# A minibinder for a Clostridiales flavodoxin

The target was a flavodoxin from a Clostridiales bacterium, a member of a family of small electron-transfer proteins. Its binding site consisted mostly of loops carrying aromatic and other nonpolar side chains.

Target sequence: MNVGIIIFSRTGNTLSVAEKVRDACLAQGHTAVIERISAENEDPNSKLPVRLKNAPDPVRFDAVIFGAPVQGFSLSPIVKAYLTQIPQITGKEVGCFVTQHFPKPWMGGKQAAKQMCSLCQSKGVVVAEIGIINWMNKSRKGQIDDVASMLSRIGG

Starting 66-residue minibinder: NKLLEQFGITEEHMREFIRMFYENEDFLEDFIRRMTPDKLEMFLRLLERFDRRMARRMLRKILRRQ

Folding the sequences together gives this model.
């Protein structure tokens, strides 16, 4: 399948997970590329409206994997803005992951994941698989490997 | 409790947060740094209901960062 891995990553944590996901997708025989969301102001403390600078087109791909950081018990506002403005993606295979700093998924990751799934549903898809990576968790490497393996089976 | 529901956590999760705040100053500092201002204000109101001493400690740290 032609897989698009569409992410926002401010500190590189989300990008490093996306790279593992891409490598796992390639090992499964997919074509896979990482596409980055960017905004004019990426300051996590800004109260200004989000204005996207780069917003990859998900329609180009057979399958899409969305990745986002958790910000203050919530999905990144940049990823919220992106998922709000994309066209309907009905019929595409969709997976998701979120990266959070804190060690337990209930410390914001579950809430961010739920928000991401809801936004995808508003665009005509039910998210098949979603992963939560806890950066402070001692098992982080195992979490990344498990999520990458899970998401690489998209479409299967 | 409406605030617990807004964070998607239980009372037991809140008690675990408090334990971690007392045990690990870096965790407390990281928590303050990574919360949005609106969510941090809401969390302080919730924290005050469970542990007023920790709520005041967190508030003092927030004010020193401004």
């Amino acid at each position: 399948m032609n897989v698009g891995i569409i992410i926002f990553s401010r500190t590189g944590n989300t990008l490093s997970v996306a790279e593992k996901v891409r490598d796992a997708c390639l090992a499964q025989g997919h074509t896979a590329v990482i596409e980055r969301i960017s905004a004019e102001n990426e300051d996590p403390n800004s109260k200004l409206p989000v204005r996207l600078k780069n917003a990859p087109d998900p329609v180009r791909f057979d399958a899409v994997i969305f990745g986002a950081p958790v910000q203050g018990f919530s999905l990144s506002p940049i990823v919220k803005a992106y998922l709000t403005q994309i066209p309907q993606i009905t019929g595409k295979e969709v997976g998701c992951f979120v990266t959070q700093h804190f060690p337990k998924p209930w410390m914001g990751g579950k809430q961010a994941a739920k928000q991401m799934c809801s936004l995808c549903q508003s665009k005509g898809v039910v998210v098949a698989e979603i992963g939560i990576i806890n950066w402070m968790n001692k098992s982080r490497k195992g979490q990344i490997d498990d999520v990458a393996s899970m998401l690489s089976r998209i479409g299967g | 409790n409406k605030l617990l529901e807004q964070f998607g956590i239980t009372e037991e999760h809140m008690r675990e947060f408090i334990r971690m705040f007392y045990e690990n100053e870096d965790f407390l500092e990281d928590f303050i740094r990574r919360m949005t201002p609106d969510k941090l204000e809401m969390f302080l109101r919730l924290l005050e209901r469970f542990d007023r001493r920790m709520a005041r400690r967190m508030l003092r740290k927030i004010l020193r960062r401004q």

All structures and binding effects here were computed, not measured, and may be mistaken.

Initially, binder F7, F17 and F31 lay against target F73. Binder helix 2 covered target W106 and M107, while helix 3 met target H101 and F102. Each step mutated the baseline, the best design up to that point. Below, residues belong to the binder unless marked as the target's.

## Step 1

F17->R/F27->L/F31->E gave a large predicted loss, with no reliable pose. The three rings had together covered target F73, F102, W106 and M107. Burying charges on this nonpolar surface was probably costly, although the mutations were not separated.

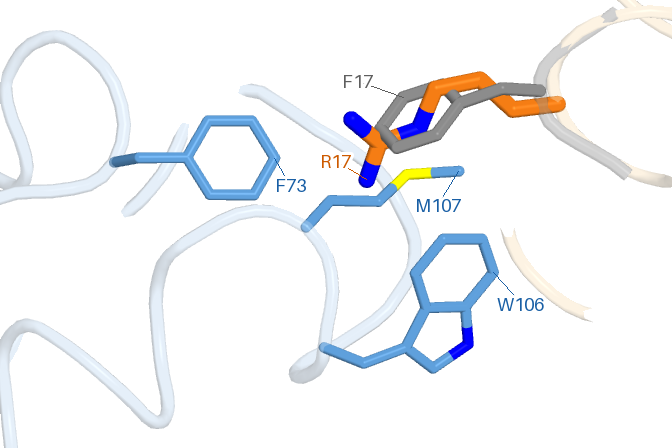
F17->R overlaid on the baseline pose near target F73, W106 and M107, with the old side chain gray, the new one orange and target residues blue. Only one of the repeated predictions is pictured each time, with dashes for its possible hydrogen bonds; the description keeps to bonds found in a majority of the models.

## Step 2

With I9->V/E16->M, predicted affinity was far lower and the binder's placement became uncertain. Loop residue I9 had only grazed target F73 and W106, while E16 in helix 2 had rested on that tryptophan. These modest contacts did not explain so large an effect.

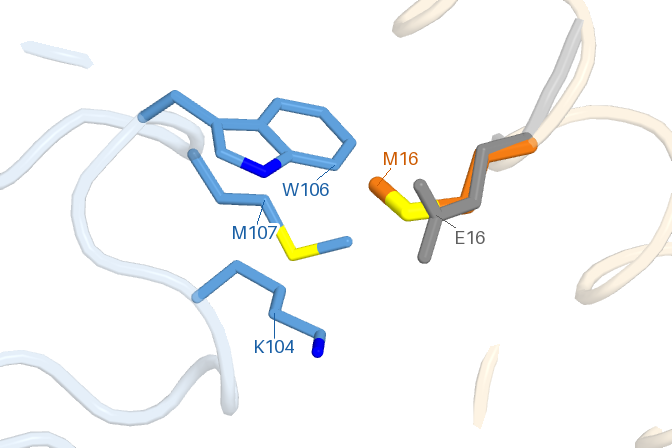
E16->M overlaid on the baseline pose, with target K104, W106 and M107.

## Step 3

T36->P/A55->G ranked higher and became the baseline. Loop residue T36 had brushed target Q71 and G72, whereas proline settled against G72. Position 55, in helix 5, made no lasting target contact either way. Proline may have helped by stiffening the loop, but its effect was not isolated.

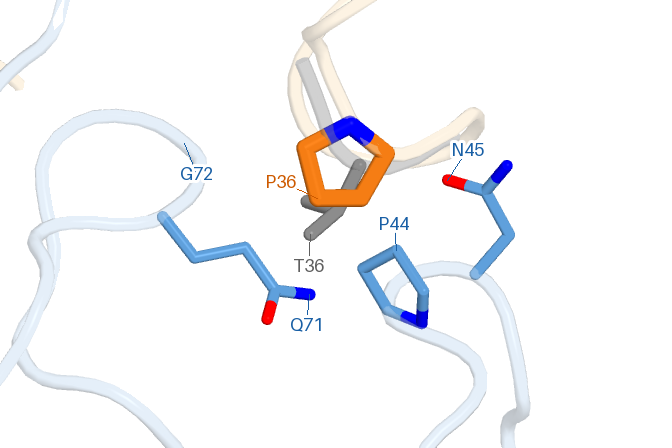
T36->P with target P44, N45, Q71 and G72.

## Step 4

The modelled interface deteriorated sharply with F27->Y/D30->L, both in helix 3. Y27 kept target F102 but exchanged M107 for P103 and M136. L30 touched target H101 and M136 but lost the hydrogen bond to H101. Elsewhere, E16 gained a salt bridge to target K104, and R34 came near the like-charged target R10. That repulsion or the added tyrosine hydroxyl may have contributed.

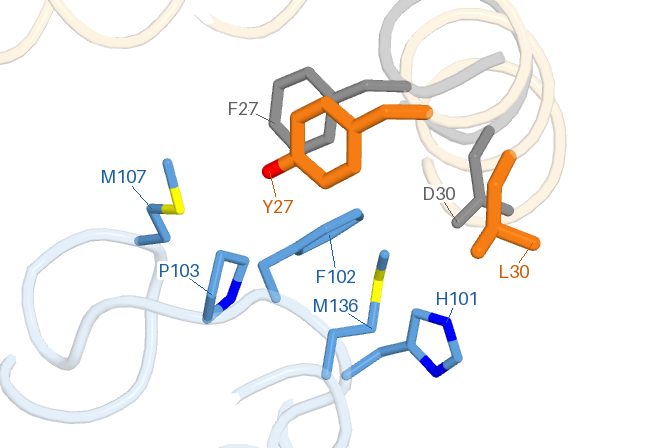
F27->Y/D30->L with target H101, F102, P103, M107 and M136.

## Step 5

Q6->F/F7->H/F17->L left predicted affinity about level, and the baseline stayed. In helix 1, F6 and H7 both contacted target F73, and the backbone hydrogen bond to target Q111 shifted from position 6 to 7. L17 kept target W106 and M107 but lost F73, for which the new ring at position 6 may have compensated.

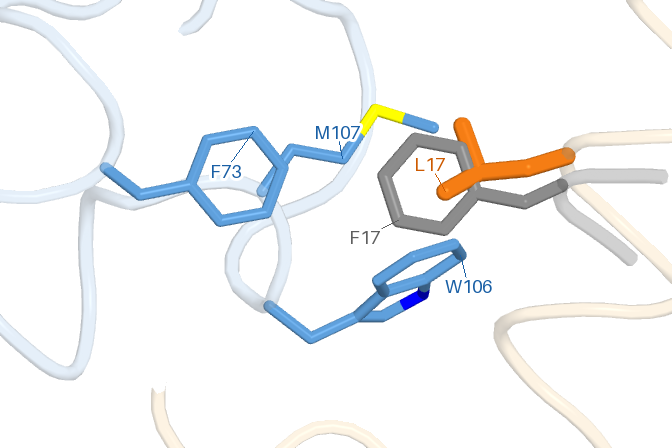
F17->L with target F73, W106 and M107.

## Step 6

The predicted effect of F17->L/K39->R was neutral, so neither was kept. L17 retained only target W106. In helix 4, K39 had scarcely reached target G72, whereas arginine lay against it and hydrogen-bonded to its backbone. The lost and gained contacts may have balanced.

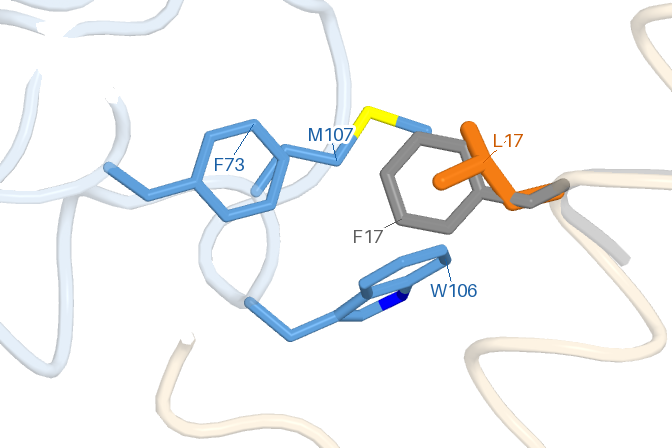
F17->L beside target F73, W106 and M107.

## Step 7

R34->V/P37->K produced a predicted gain and was carried forward. V34 gave up arginine's hydrogen bond to target H101 but stayed against H101 and F102, where a compact nonpolar group plausibly fitted well. At the start of helix 4, P37 had made no stable contact; K37 touched target N45 and formed a backbone hydrogen bond to it. Either mutation could have been responsible.

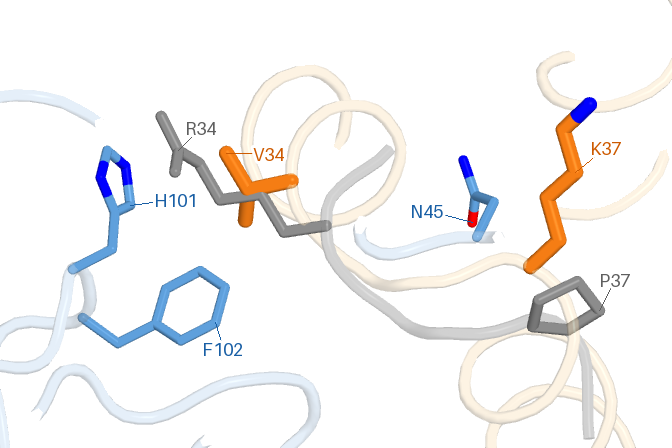
R34->V/P37->K with target N45, H101 and F102.

## Step 8

F7->M/I9->F ranked lower. M7 still met target F73, F9 added target W106 to its F73 contact, and F43 also reached F73. More contacts did not mean a better fit; perhaps flexible methionine replaced the ring poorly, or F9 crowded the loop.

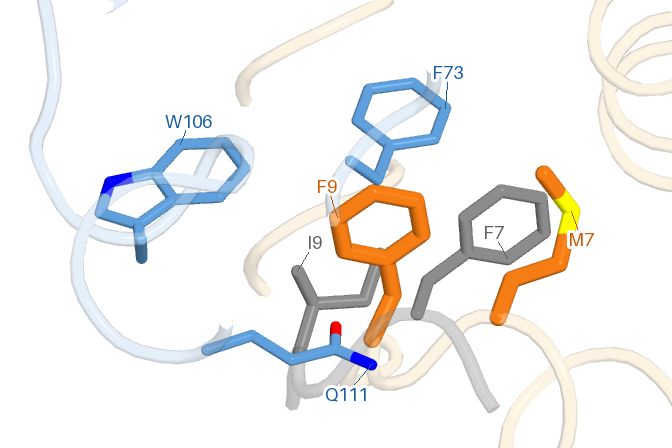
F7->M/I9->F with target F73, W106 and Q111.

## Step 9

For F7->Y/E16->R, the predicted effect was strongly negative. The two positions still touched target F73 and W106, respectively, but D30 lost target H101 and K39 lost target G72. The added hydroxyl, or a positive charge near target K104, may have shifted the binder.

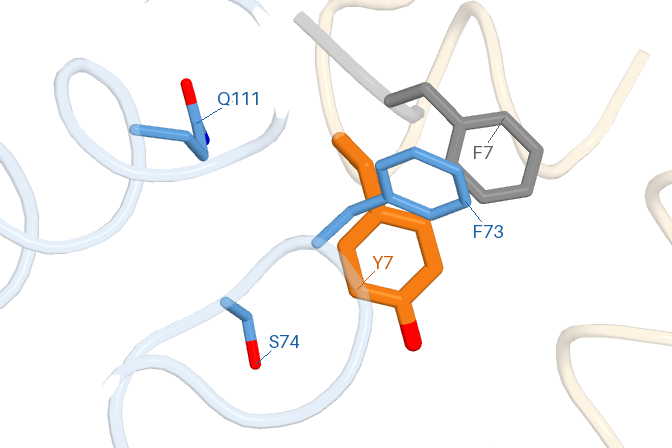
F7->Y with target F73, S74 and Q111.

## Step 10

F31->L/M35->Y brought a large predicted loss and no dependable pose. F31 and loop residue M35 had both contacted target F73 and F102, with M35 also covering target G72. Shrinking one side chain while enlarging its neighbour probably spoiled their joint fit.

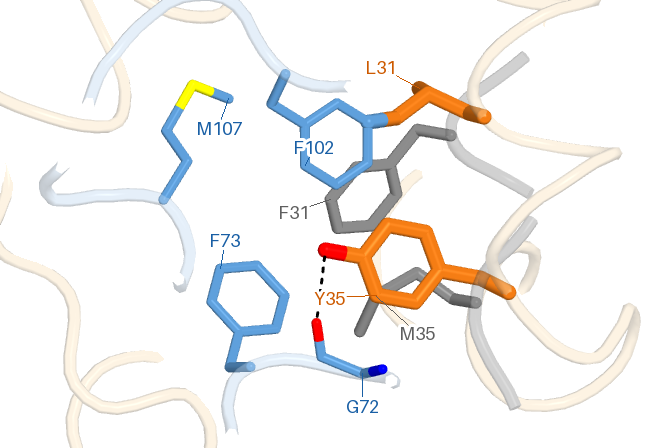
F31->L/M35->Y with target G72, F73, F102 and M107.

## Step 11

Predicted affinity was much lower for F7->Q/E16->F/P36->A, which could not be placed with confidence. The original residues had contacted target F73, W106 and G72, respectively. With an aromatic ring, a charge and a loop constraint all removed, no single cause could be assigned.

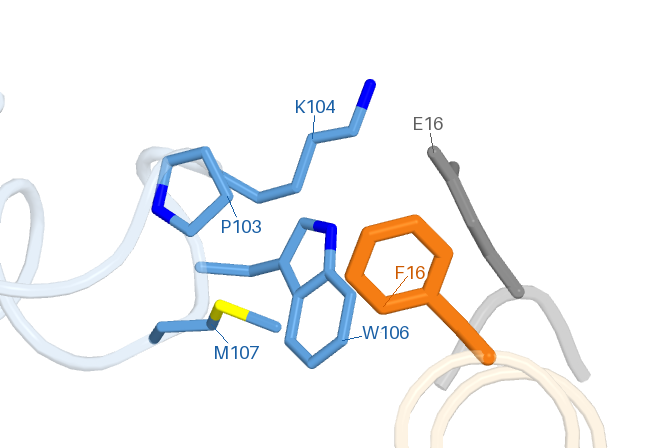
E16->F with target P103, K104, W106 and M107.

## Step 12

G8->S/F31->D/V34->A ranked far lower, without a convincing pose. Loop residue G8 had formed a backbone hydrogen bond to target Q111, F31 had met target F73 and F102, and V34 had covered target H101 and F102. As in step 1, an acid at position 31 probably suited these aromatic surroundings badly.

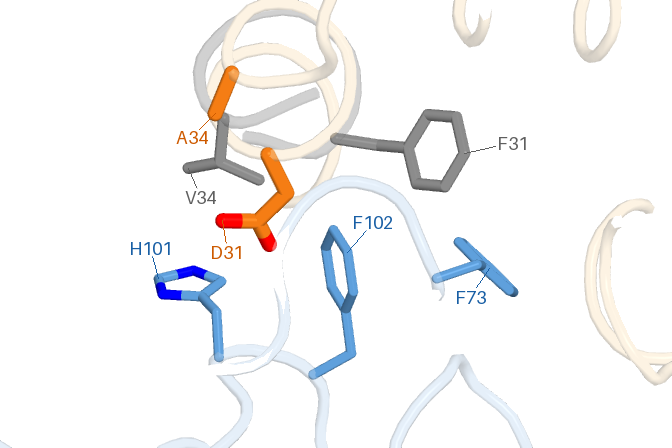
F31->D/V34->A overlaid on the baseline pose, with target F73, H101 and F102.

## Step 13

F7->Y/K39->M made the modelled interface deteriorate greatly. Y7 stayed on target F73, M39 moved from target G72 to F73, and D38 gained a salt bridge to target K47. Both Y7 variants had now suffered large predicted losses, casting suspicion on the hydroxyl, though both carried another mutation.

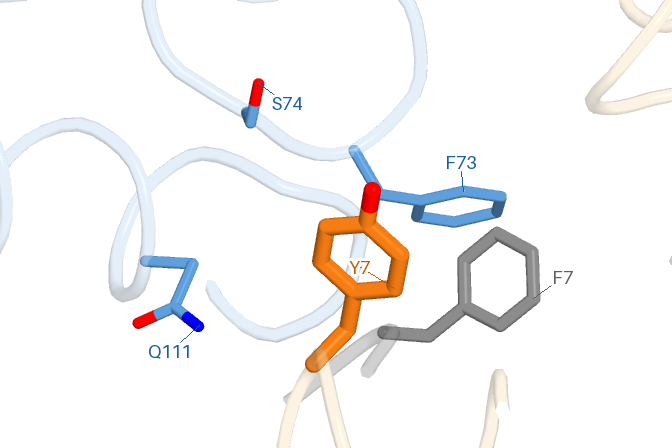
F7->Y beside target F73, S74 and Q111.

## Step 14

Q6->T/D30->K/K39->S ranked about the same and was not adopted. T6 preserved the backbone hydrogen bond to target Q111. K30 left target H101 for M136, and the short S39 hardly reached target G72. The hydrogen bond to target H101 therefore seemed dispensable and was unlikely to explain step 4 alone.

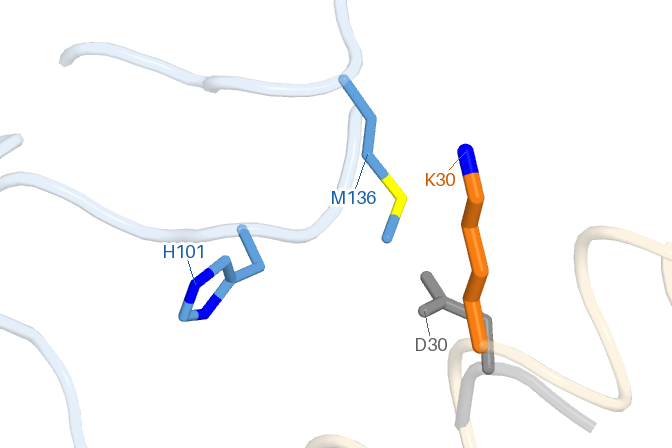
D30->K with target H101 and M136.

## Step 15

A large predicted loss followed H13->N/E16->A/K39->V, leaving no trustworthy pose. H13 and E16 had both lain against target W106, and K39 against target G72. Since serine had been tolerated at position 39, reduced coverage of the tryptophan by helix 2 was the likelier cause.

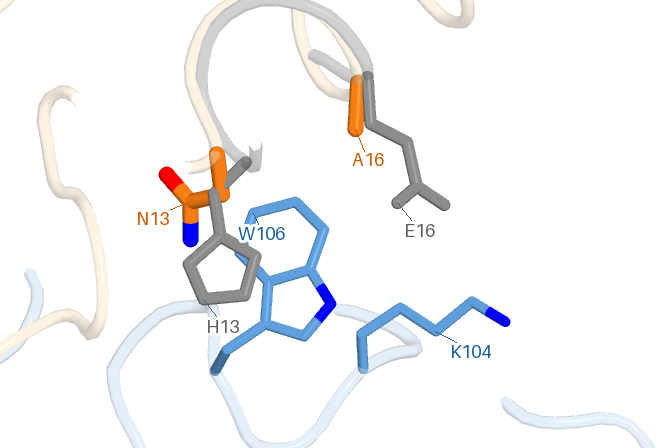
H13->N/E16->A overlaid on the baseline pose, with target K104 and W106.

## Step 16

D30->T/M35->L barely changed predicted affinity, and the baseline stood. T30 exchanged target H101 for M136, again suggesting a permissive position. L35 lost target F102 but kept G72 and F73, so leucine apparently supplied enough of methionine's nonpolar surface.

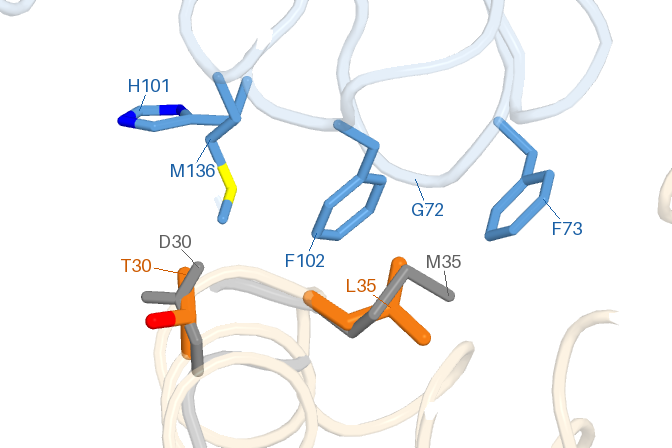
D30->T/M35->L with target G72, F73, H101, F102 and M136.

## Step 17

E5->T/F27->L had a neutral predicted effect and was set aside. Position 5, in helix 1, only skimmed target Q111 before and after. L27 kept target F102 and traded M107 for M136. This position evidently did not need a ring, which pointed to the new charges as the problem in step 1.

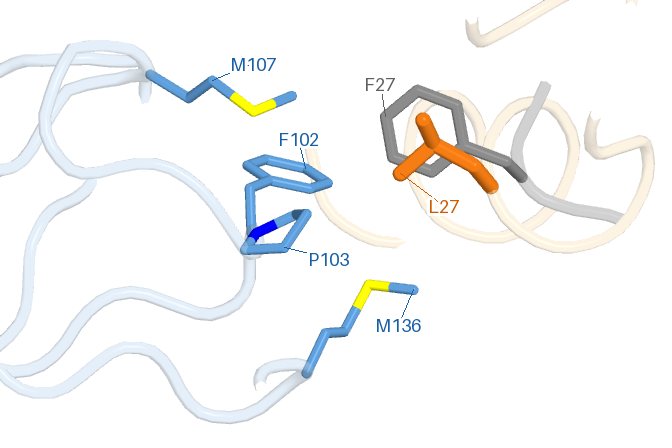
F27->L with target F102, P103, M107 and M136.

## Step 18

With Q6->L/F17->L/R45->E, the modelled interface improved, and all three mutations were kept. L6 maintained the backbone hydrogen bond to target Q111. L17 only lightly touched target F73, W106 and M107, and position 45, in helix 4, had no persistent target contact before or after. K39 gained a hydrogen bond to the backbone of target G72, but the contacts did not reveal which mutation helped.

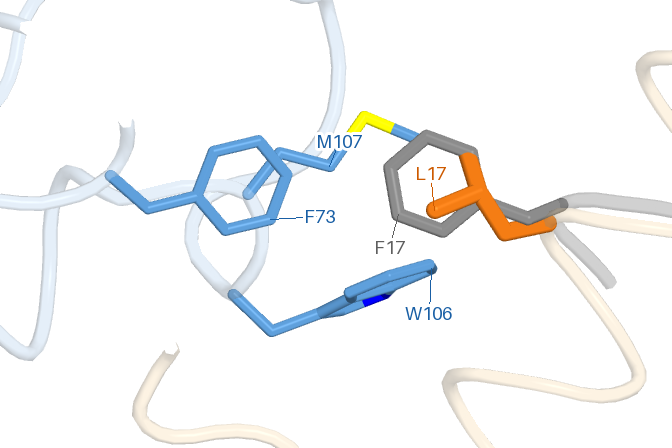
F17->L near target F73, W106 and M107.

## The final design

The best design carried Q6->L/F17->L/R34->V/T36->P/P37->K/R45->E/A55->G. It ranked far higher than the start, with a confidently predicted interface.

Final sequence: NKLLELFGITEEHMRELIRMFYENEDFLEDFIRVMPKDKLEMFLELLERFDRRMGRRMLRKILRRQ

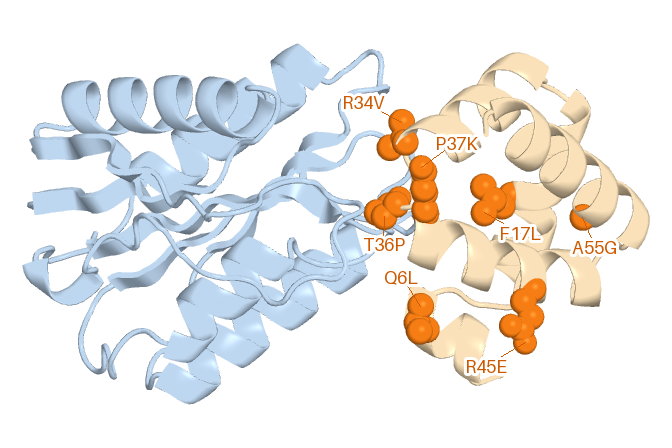
The final complex, with the target pale blue, the binder pale orange and side chains that differ from the start as orange spheres.

## What the target wants

The predictions favored nonpolar coverage of the target's aromatic loops: phenylalanine at binder position 7 against target F73, and at 31 against target F73 and F102. Position 27 accepted phenylalanine or leucine, 35 accepted methionine or leucine, and leucine sufficed at 17. I9, H13 and E16 covered target W106, and M20 covered target M107. Every variant that replaced E16 ranked far lower, though always alongside other mutations.

Toward the edges, the favored combination had compact V34 against target H101 and F102, and rigid P36 against target P44 and G72. Hydrogen bonds involving backbone atoms linked L6 and G8 to target Q111, K37 to target N45, and K39 to target G72. Positions 6, 30 and 39 tolerated several kinds of side chain.

The predictions argued against charges at 17 or 31, tyrosine at 7, 27 or 35, and shortening the side chains over target W106 at 13 and 16. Because mutations always came in groups, each of these preferences remained an inference.